The target is a Rieske domain-containing protein from Candidatus Marsarchaeota.

Target sequence: MCTFVRVCSIDELEVDSPFHFERDGRHYIIVRKPYGVFALDGICTHEYAELWRGFVTDDVVTCPLHLSQFNIRTGEVVTPPAEQPLRVYSVEIRGGEVWADLG

Starting nanobody, numbered sequentially along the chain: QVQLVESGGGLVQAGGSLTLSCVASGRTISDLTVGWFRQAPGKEREFVAAIISIVSYTNYADSVKGRFTISRDDAKNTVYLQMNSLKPEETAVYYCAADPAAYISSDDDEYDYWGQGTQVTVSS

Co-folded model of the target and the binder:
């Protein structure tokens, strides 16, 4: 069962600028790269920092609080102190709109 | 719900050129990532090139960089693979594949839709 929801227009996404999306009390980031668009949990797994206030370099988002790093494609921890990965969500583009499977 | 039809295969001498076409129906290629893969007899299917339309980004296997060019024509809902300076070891069935995921991939298991393939034979 597919639970794709519309997030934003692709034109609202700046490359390497984490985009904040909130739905049903849950927080997400959307990251645009030249090679794709990715959706992840927006709350760092270490001390609940807000990842949309962090930054993206290469294939990594860096948490602003203690500089944990997560791979944007897989959600895996690249750099501690975080020990748990972020969930990642499927993303599709439909007529210039970003859709994510948040279920 | 996506149908892909390859064409343009055939016999060509080593050093020659060939253009493959992949016509999509069911969805617009502007909403898809499209890739080319190839499989020689007795070998595993391997990545050749891919294009993601939302950012016009392309990726190529190292073995074909500088010789092959992937492109698209949205009006014809078609993706092309221009193959120059062909080598006998590039003899294979070439497959077009597509996926709605919003990122480019070289992994064949990331593509949901596949064409039937077109034979390319490069004679020495």
């Amino acid at each position: 069962m597919c639970t794709f929801v519309r997030v934003c227009s692709i034109d609202e996404l700046e490359v390497d600028s984490p985009f904040h999306f909130e739905r049903d009390g849950r927080h997400y980031i959307i990251v645009r790269k030249p090679y794709g668009v990715f959706a992840l949990d927006g709350i760092c797994t270490h001390e609940y920092a807000e990842l949309w206030r962090g930054f993206v370099t290469d294939d990594v988002v860096t948490c602003p609080l203690h500089l944990s790093q997560f791979n944007i494609r897989t959600g895996e921890v690249v750099t501690p102190p975080a020990e748990q990965p972020l969930r990642v969500y499927s993303v599709e583009i439909r007529g210039g709109e970003v859709w994510a499977d948040l279920g | 719900q996506v149908q892909l039809v390859e064409s343009g295969g055939g016999l060509v001498q080593a050093g020659g050129s060939l253009t493959l076409s992949c016509v999509a129906s069911g969805r617009t290629i502007s909403d898809l990532t499209v890739g080319w893969f190839r499989q020689a007899p007795g070998k595993e299917r391997e990545f050749v090139a891919a294009i993601i339309s939302i950012v016009s980004y392309t990726n190529y296997a190292d073995s074909v960089k500088g010789r092959f060019t992937i492109s698209r024509d949205d009006a014809k809902n078609t993706v092309y693979l221009q193959m120059n300076s062909l080598k006998p070891e590039e003899t294979a069935v070439y497959y077009c594949a597509a996926d709605p995921a919003a990122y480019i991939s070289s992994d064949d298991d990331e593509y949901d839709y596949w064409g039937q393939g077109t034979q390319v034979t490069v004679s020495s």

All structures and changes in binding are computational predictions, unconfirmed by measurement.

## Round 1: Positions 101 and 102

A101→S/A102→R, in CDR3, is predicted to weaken binding greatly relative to the starting template. A101 only grazes target V91, but A102 forms backbone hydrogen bonds with target V37 and V91 and nestles against V91, E92 and I93. The variant cannot be placed reliably. Arginine probably overfills this close fit, although serine's effect is not isolated.

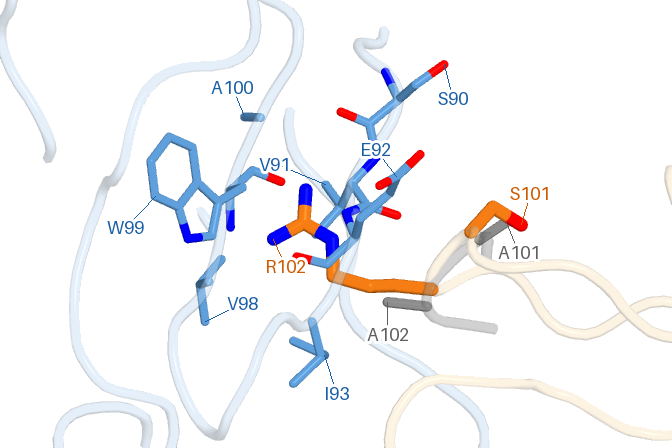
A101→S/A102→R overlaid on the template's pose near target V91, E92 and I93, with old side chains gray, new ones orange and target residues blue. Dashes in these pictures mark polar contacts in a single prediction; the description keeps to bonds found in a majority of the models.

## Round 2: Positions 31 and 52

Predicted binding is sharply reduced by D31→W/I52→L. In CDR1, D31 lies against target R94 and hydrogen-bonds to the G95 backbone, while I52 in CDR2 skims target Y35 and G36. No dependable complex emerges, perhaps because bulky tryptophan cannot reproduce aspartate's polar contact.

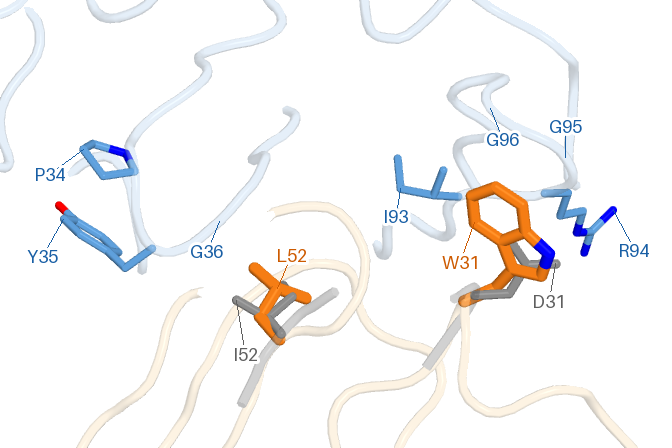
D31→W/I52→L with target Y35, G36, R94 and G95.

## Round 3: Position 104

I104→M underperforms the template in silico. I104 engages target Y35 through packing and a backbone hydrogen bond; with methionine, the binding mode becomes uncertain. A branched side chain may steady this part of CDR3 better than a flexible one.

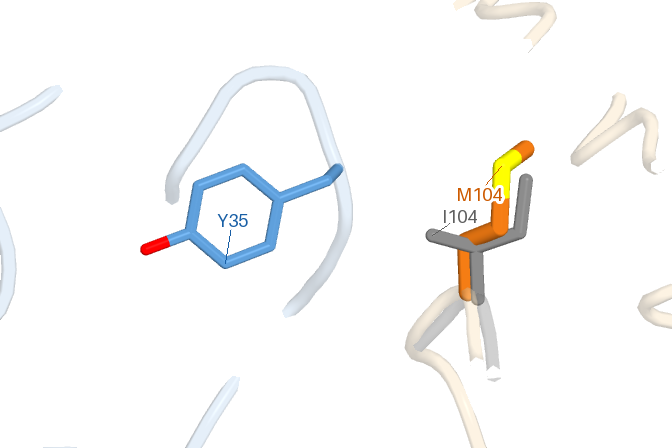
I104→M beside target Y35.

## Round 4: Position 54

I54→R is predicted to be strongly deleterious. I54 makes a hydrophobic contact with target I93, and the variant has no well-defined placement. A long, charged side chain seems poorly suited to this nonpolar partner.

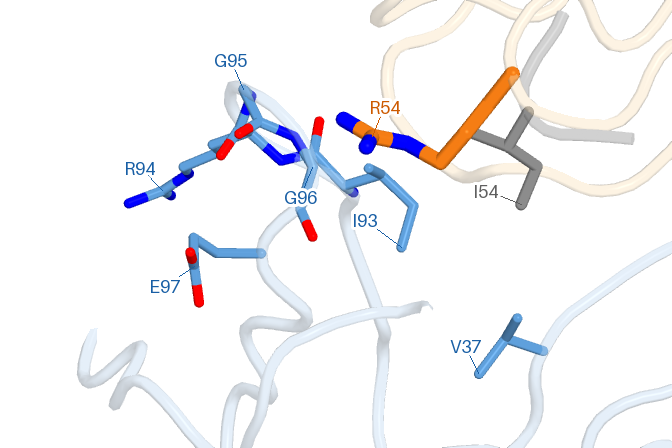
I54→R overlaid on the template's pose near target V37, I93 and R94.

## Round 5: Position 99

D99→S is predicted to strengthen binding, and the variant becomes the template. Neither residue touches the target consistently, so contacts do not explain the gain. Removing the charge may influence how CDR3 folds.

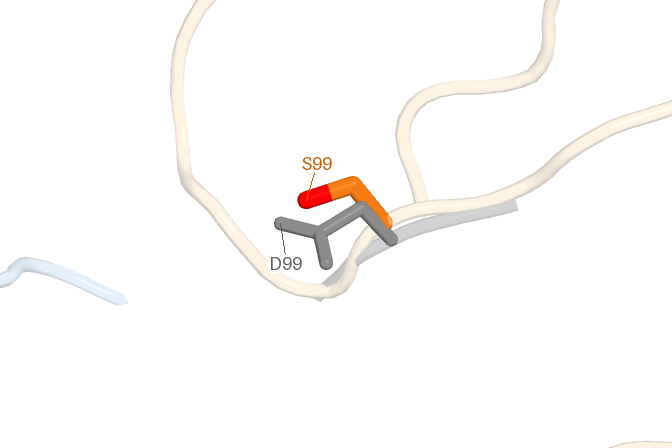
D99→S, with no target residue close enough to show.

## Round 6: Positions 27 and 102

With R27→H/A102→L, predicted binding is greatly reduced. Replacing R27 could ease repulsion from target R94, but leucine adds bulk where the binder's backbone pairs with target V37 and V91. The complex is no longer modelled with confidence. As in round 1, crowding at position 102 is the likely cause.

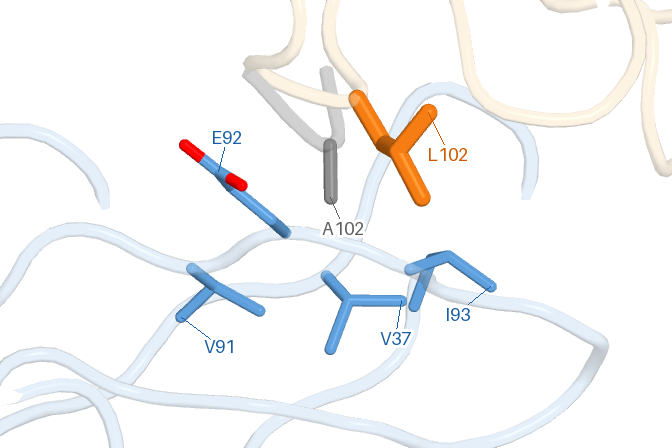
A102→L overlaid on the template's pose near target V37, V91, E92 and I93.

## Round 7: Positions 100 and 104

P100→R/I104→E is predicted to diminish binding. R100 retains proline's packing against target E92 and adds a salt bridge, and binder I52 settles against target Y35. E104 keeps the backbone hydrogen bond to Y35 but loses isoleucine's packing. A carboxylate is a poor partner for an aromatic face, which may outweigh the new contacts.

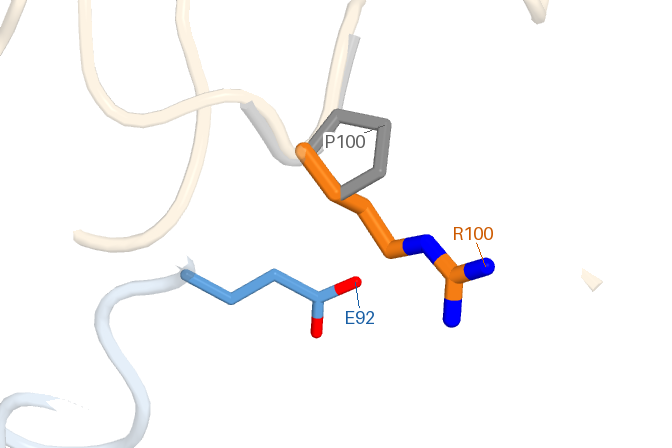
P100→R beside target E92.

## Round 8: Positions 54 and 101

I54→V/A101→K is predicted to be roughly neutral, and the template stays. I54 reaches target I10 and I93 in this template, whereas the shorter valine reaches only I93. K101, like alanine, merely brushes target V91. Position 54 apparently tolerates some shortening if it remains hydrophobic.

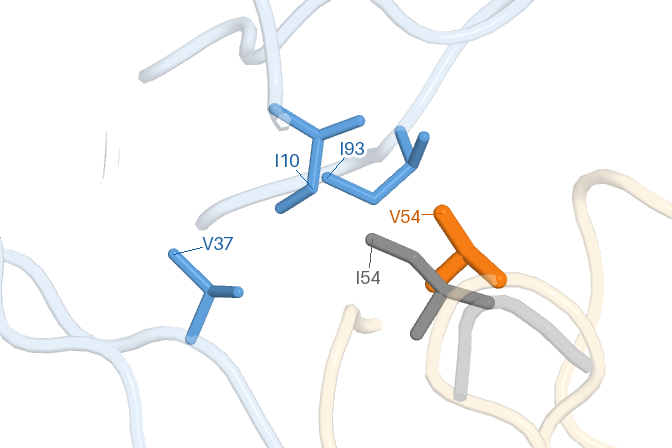
I54→V with target I10, V37 and I93.

## Round 9: Positions 57 and 100

In silico, Y57→H/P100→G underperforms by a wide margin. Histidine preserves tyrosine's contacts with target P34 and Y35, though with a smaller, more polar ring. Glycine gives up proline's packing against target E92 and may loosen CDR3. Either change could be responsible.

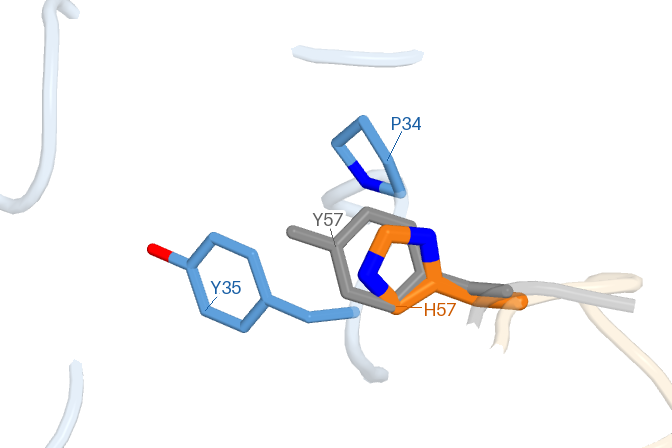
Y57→H with target P34 and Y35.

## Round 10: Positions 54 and 57

I54→V/Y57→L is predicted to weaken binding severely. Valine again loses target I10, leucine keeps target P34 but loses Y35, and binder V55 leaves P34. Since valine is tolerated in round 8, suspicion falls on the missing aromatic ring.

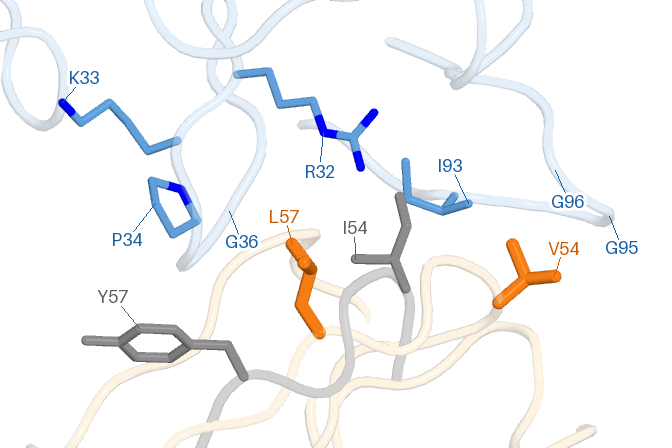
I54→V/Y57→L with target P34, G36 and I93.

## Round 11: Positions 102 and 103

A strongly deleterious effect is predicted for A102→L/Y103→L. The template fits A102 against the target strand from V91 to I93 and sets Y103 against target F38. The variant finds no reliable orientation. Crowding and the loss of an aromatic pairing are both plausible, but cannot be separated.

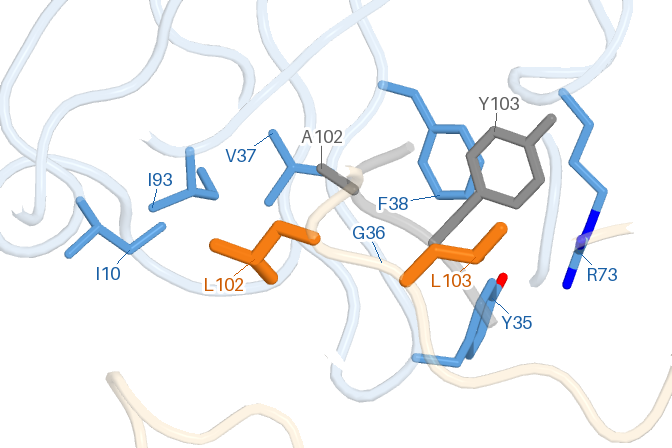
A102→L/Y103→L with target V37, F38 and I93.

## Round 12: Position 57

Y57→L alone greatly reduces predicted binding, so this change suffices to explain round 10. Here leucine still contacts both target P34 and Y35, although binder V55 loses P34. Tyrosine's broad, flat ring probably complements those two rings better than an aliphatic group does.

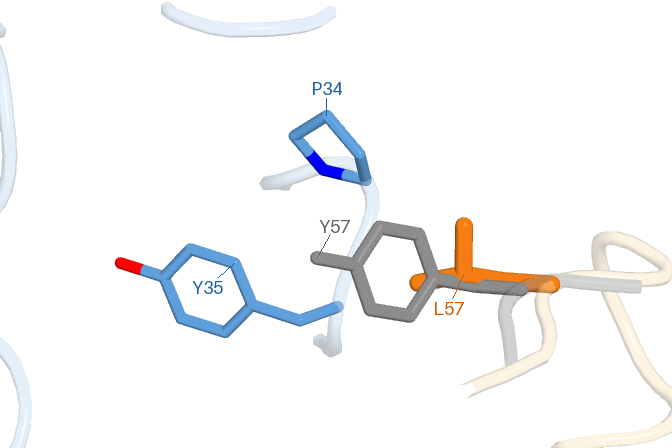
Y57→L with target P34 and Y35.

## Round 13: Position 52

I52→L leaves predicted binding essentially unchanged and is not retained. Moving the side-chain branch turns a glancing contact with target Y35 into packing, while binder V55 loses target P34; the two effects may cancel. This tolerance points to tryptophan as the problem in round 2.

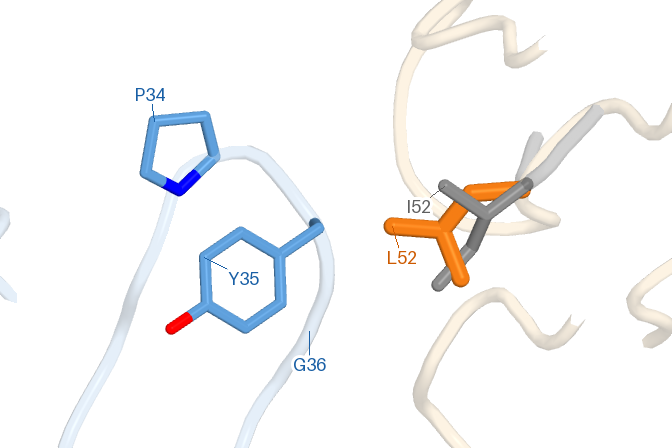
I52→L with target P34, Y35 and G36.

## Round 14: Positions 52 and 100

I52→L/P100→R is predicted to boost binding, and both changes enter the template. L52 brings the same exchange of contacts as in round 13, while R100 lies against target E92 and forms a salt bridge with it. Because leucine alone is neutral, the charge pair probably supplies the gain. That also implicates E104 in round 7.

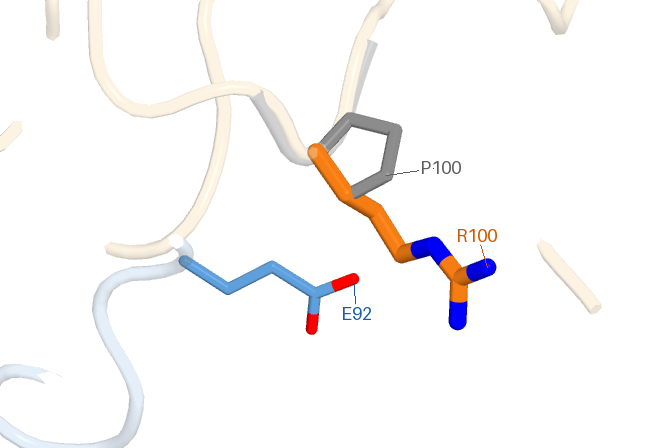
P100→R with target E92.

## Round 15: Positions 57 and 101

Predicted binding is reduced with Y57→F/A101→V. Phenylalanine still rests on target P34 and Y35, and valine, like alanine, hardly meets target V91. The contacts leave the loss unexplained; the missing hydroxyl or the added branching in CDR3 could matter.

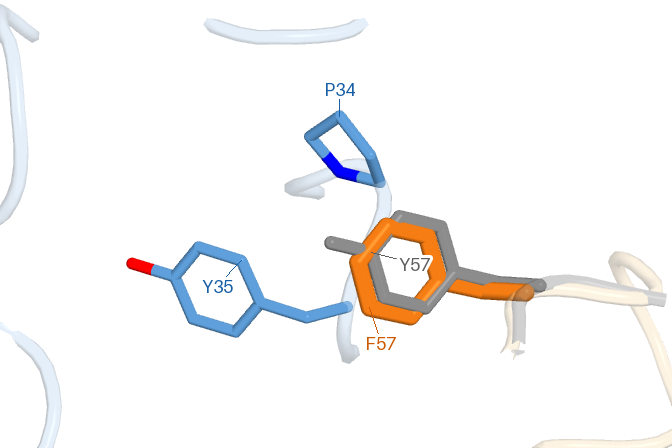
Y57→F with target P34 and Y35.

## Round 16: Positions 53 and 56

S53→V/S56→G outperforms the template in silico and is carried forward. Neither position makes lasting contact with the target before or after. The benefit may be indirect: valine restricts the backbone and glycine permits tight turns, so either could help shape CDR2.

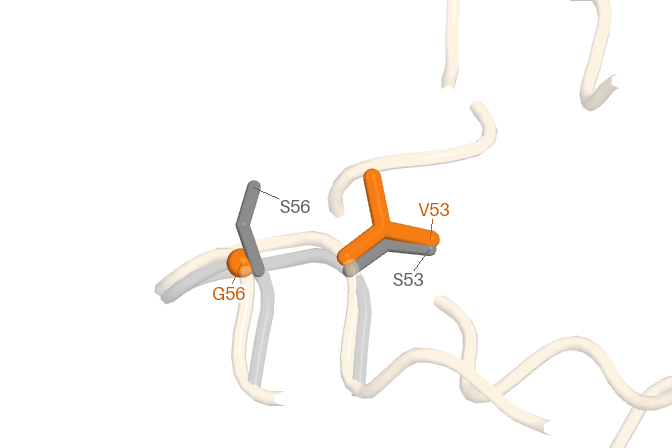
S53→V/S56→G, with no target residue close enough to show.

## Round 17: Positions 27 and 100

R27→I/R100→I is predicted to diminish binding sharply. I27 removes a positive charge near target R94 and makes no stable contact. I100 still touches target E92 but cannot form the salt bridge. Together with round 14, this suggests that charge matters at position 100, although a structural role for R27 remains possible.

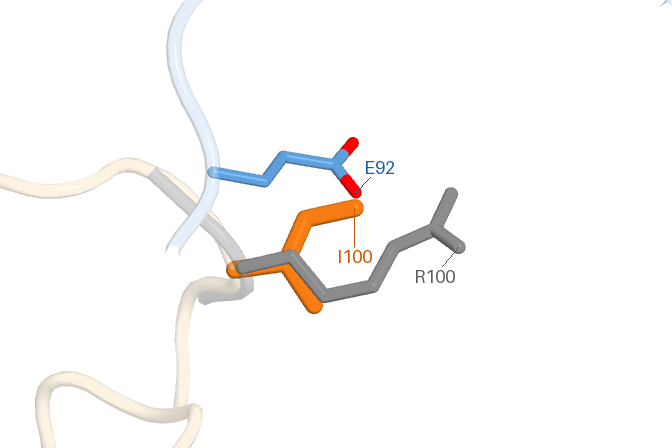
R100→I beside target E92.

## Round 18: Position 52

L52→R is predicted to be highly deleterious. Leucine sits against target Y35, whereas the arginine variant yields no convincing complex. A site that accepts both leucine and isoleucine may lack room or solvent access for a large charged group.

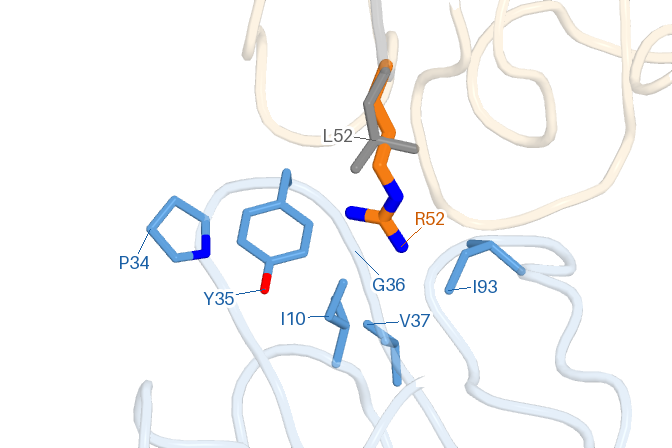
L52→R overlaid on the template's pose near target P34, Y35, G36 and V37.

## Round 19: Positions 31 and 54

With D31→F/I54→V, predicted binding is much reduced. F31 contacts target R94 and G95 but loses aspartate's hydrogen bond to G95 and its contact with I93. V54 loses target I10, and binder L52 and I104 both cease to pack against target Y35. Given round 8, phenylalanine is the likelier cause, perhaps by shifting the whole binder.

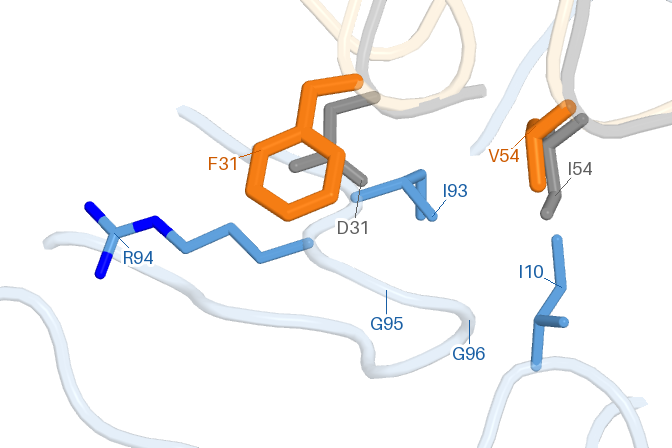
D31→F/I54→V with target I10, I93, R94 and G95.

## The final design

The best design comes from round 16 and carries I52→L/S53→V/S56→G/D99→S/P100→R. Its predicted binding is greatly improved over the start, and its interface is modelled with confidence.

Final sequence: QVQLVESGGGLVQAGGSLTLSCVASGRTISDLTVGWFRQAPGKEREFVAAILVIVGYTNYADSVKGRFTISRDDAKNTVYLQMNSLKPEETAVYYCAASRAAYISSDDDEYDYWGQGTQVTVSS

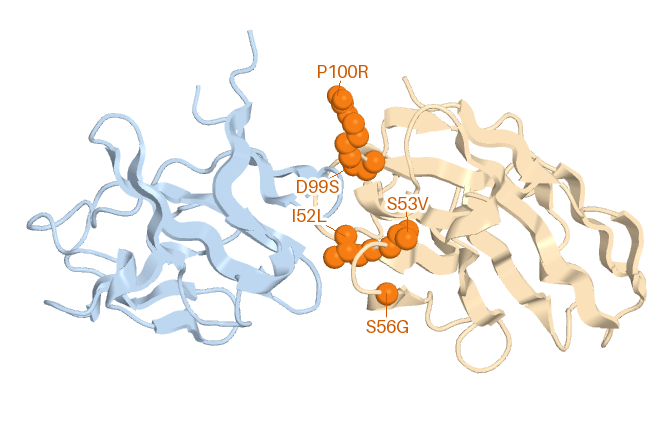
The final complex, with the target pale blue, the binder pale orange and side chains that differ from the start as orange spheres.

The predictions favor a CDR3 whose backbone pairs closely with the target. A small alanine at binder position 102 bonds to target V37 and V91, and isoleucine at 104 bonds to and packs against target Y35. Arginine at 100 complements target E92, while Y103, never changed alone, meets target F38.

Around this core, they favor aliphatic residues at binder positions 52 and 54, facing target Y35 and the I10/I93 patch respectively, tyrosine at 57 against target P34 and Y35, and aspartate at 31 beside target R94 and G95. Binder S99 and the V53/G56 pair help without steady target contact.

They disfavor arginine at 52 or 54, leucine at 57 and methionine at 104. Paired changes also suggest avoiding bulk at 102, large aromatic rings at 31, glutamate at 104 and loss of the positive charge at 100.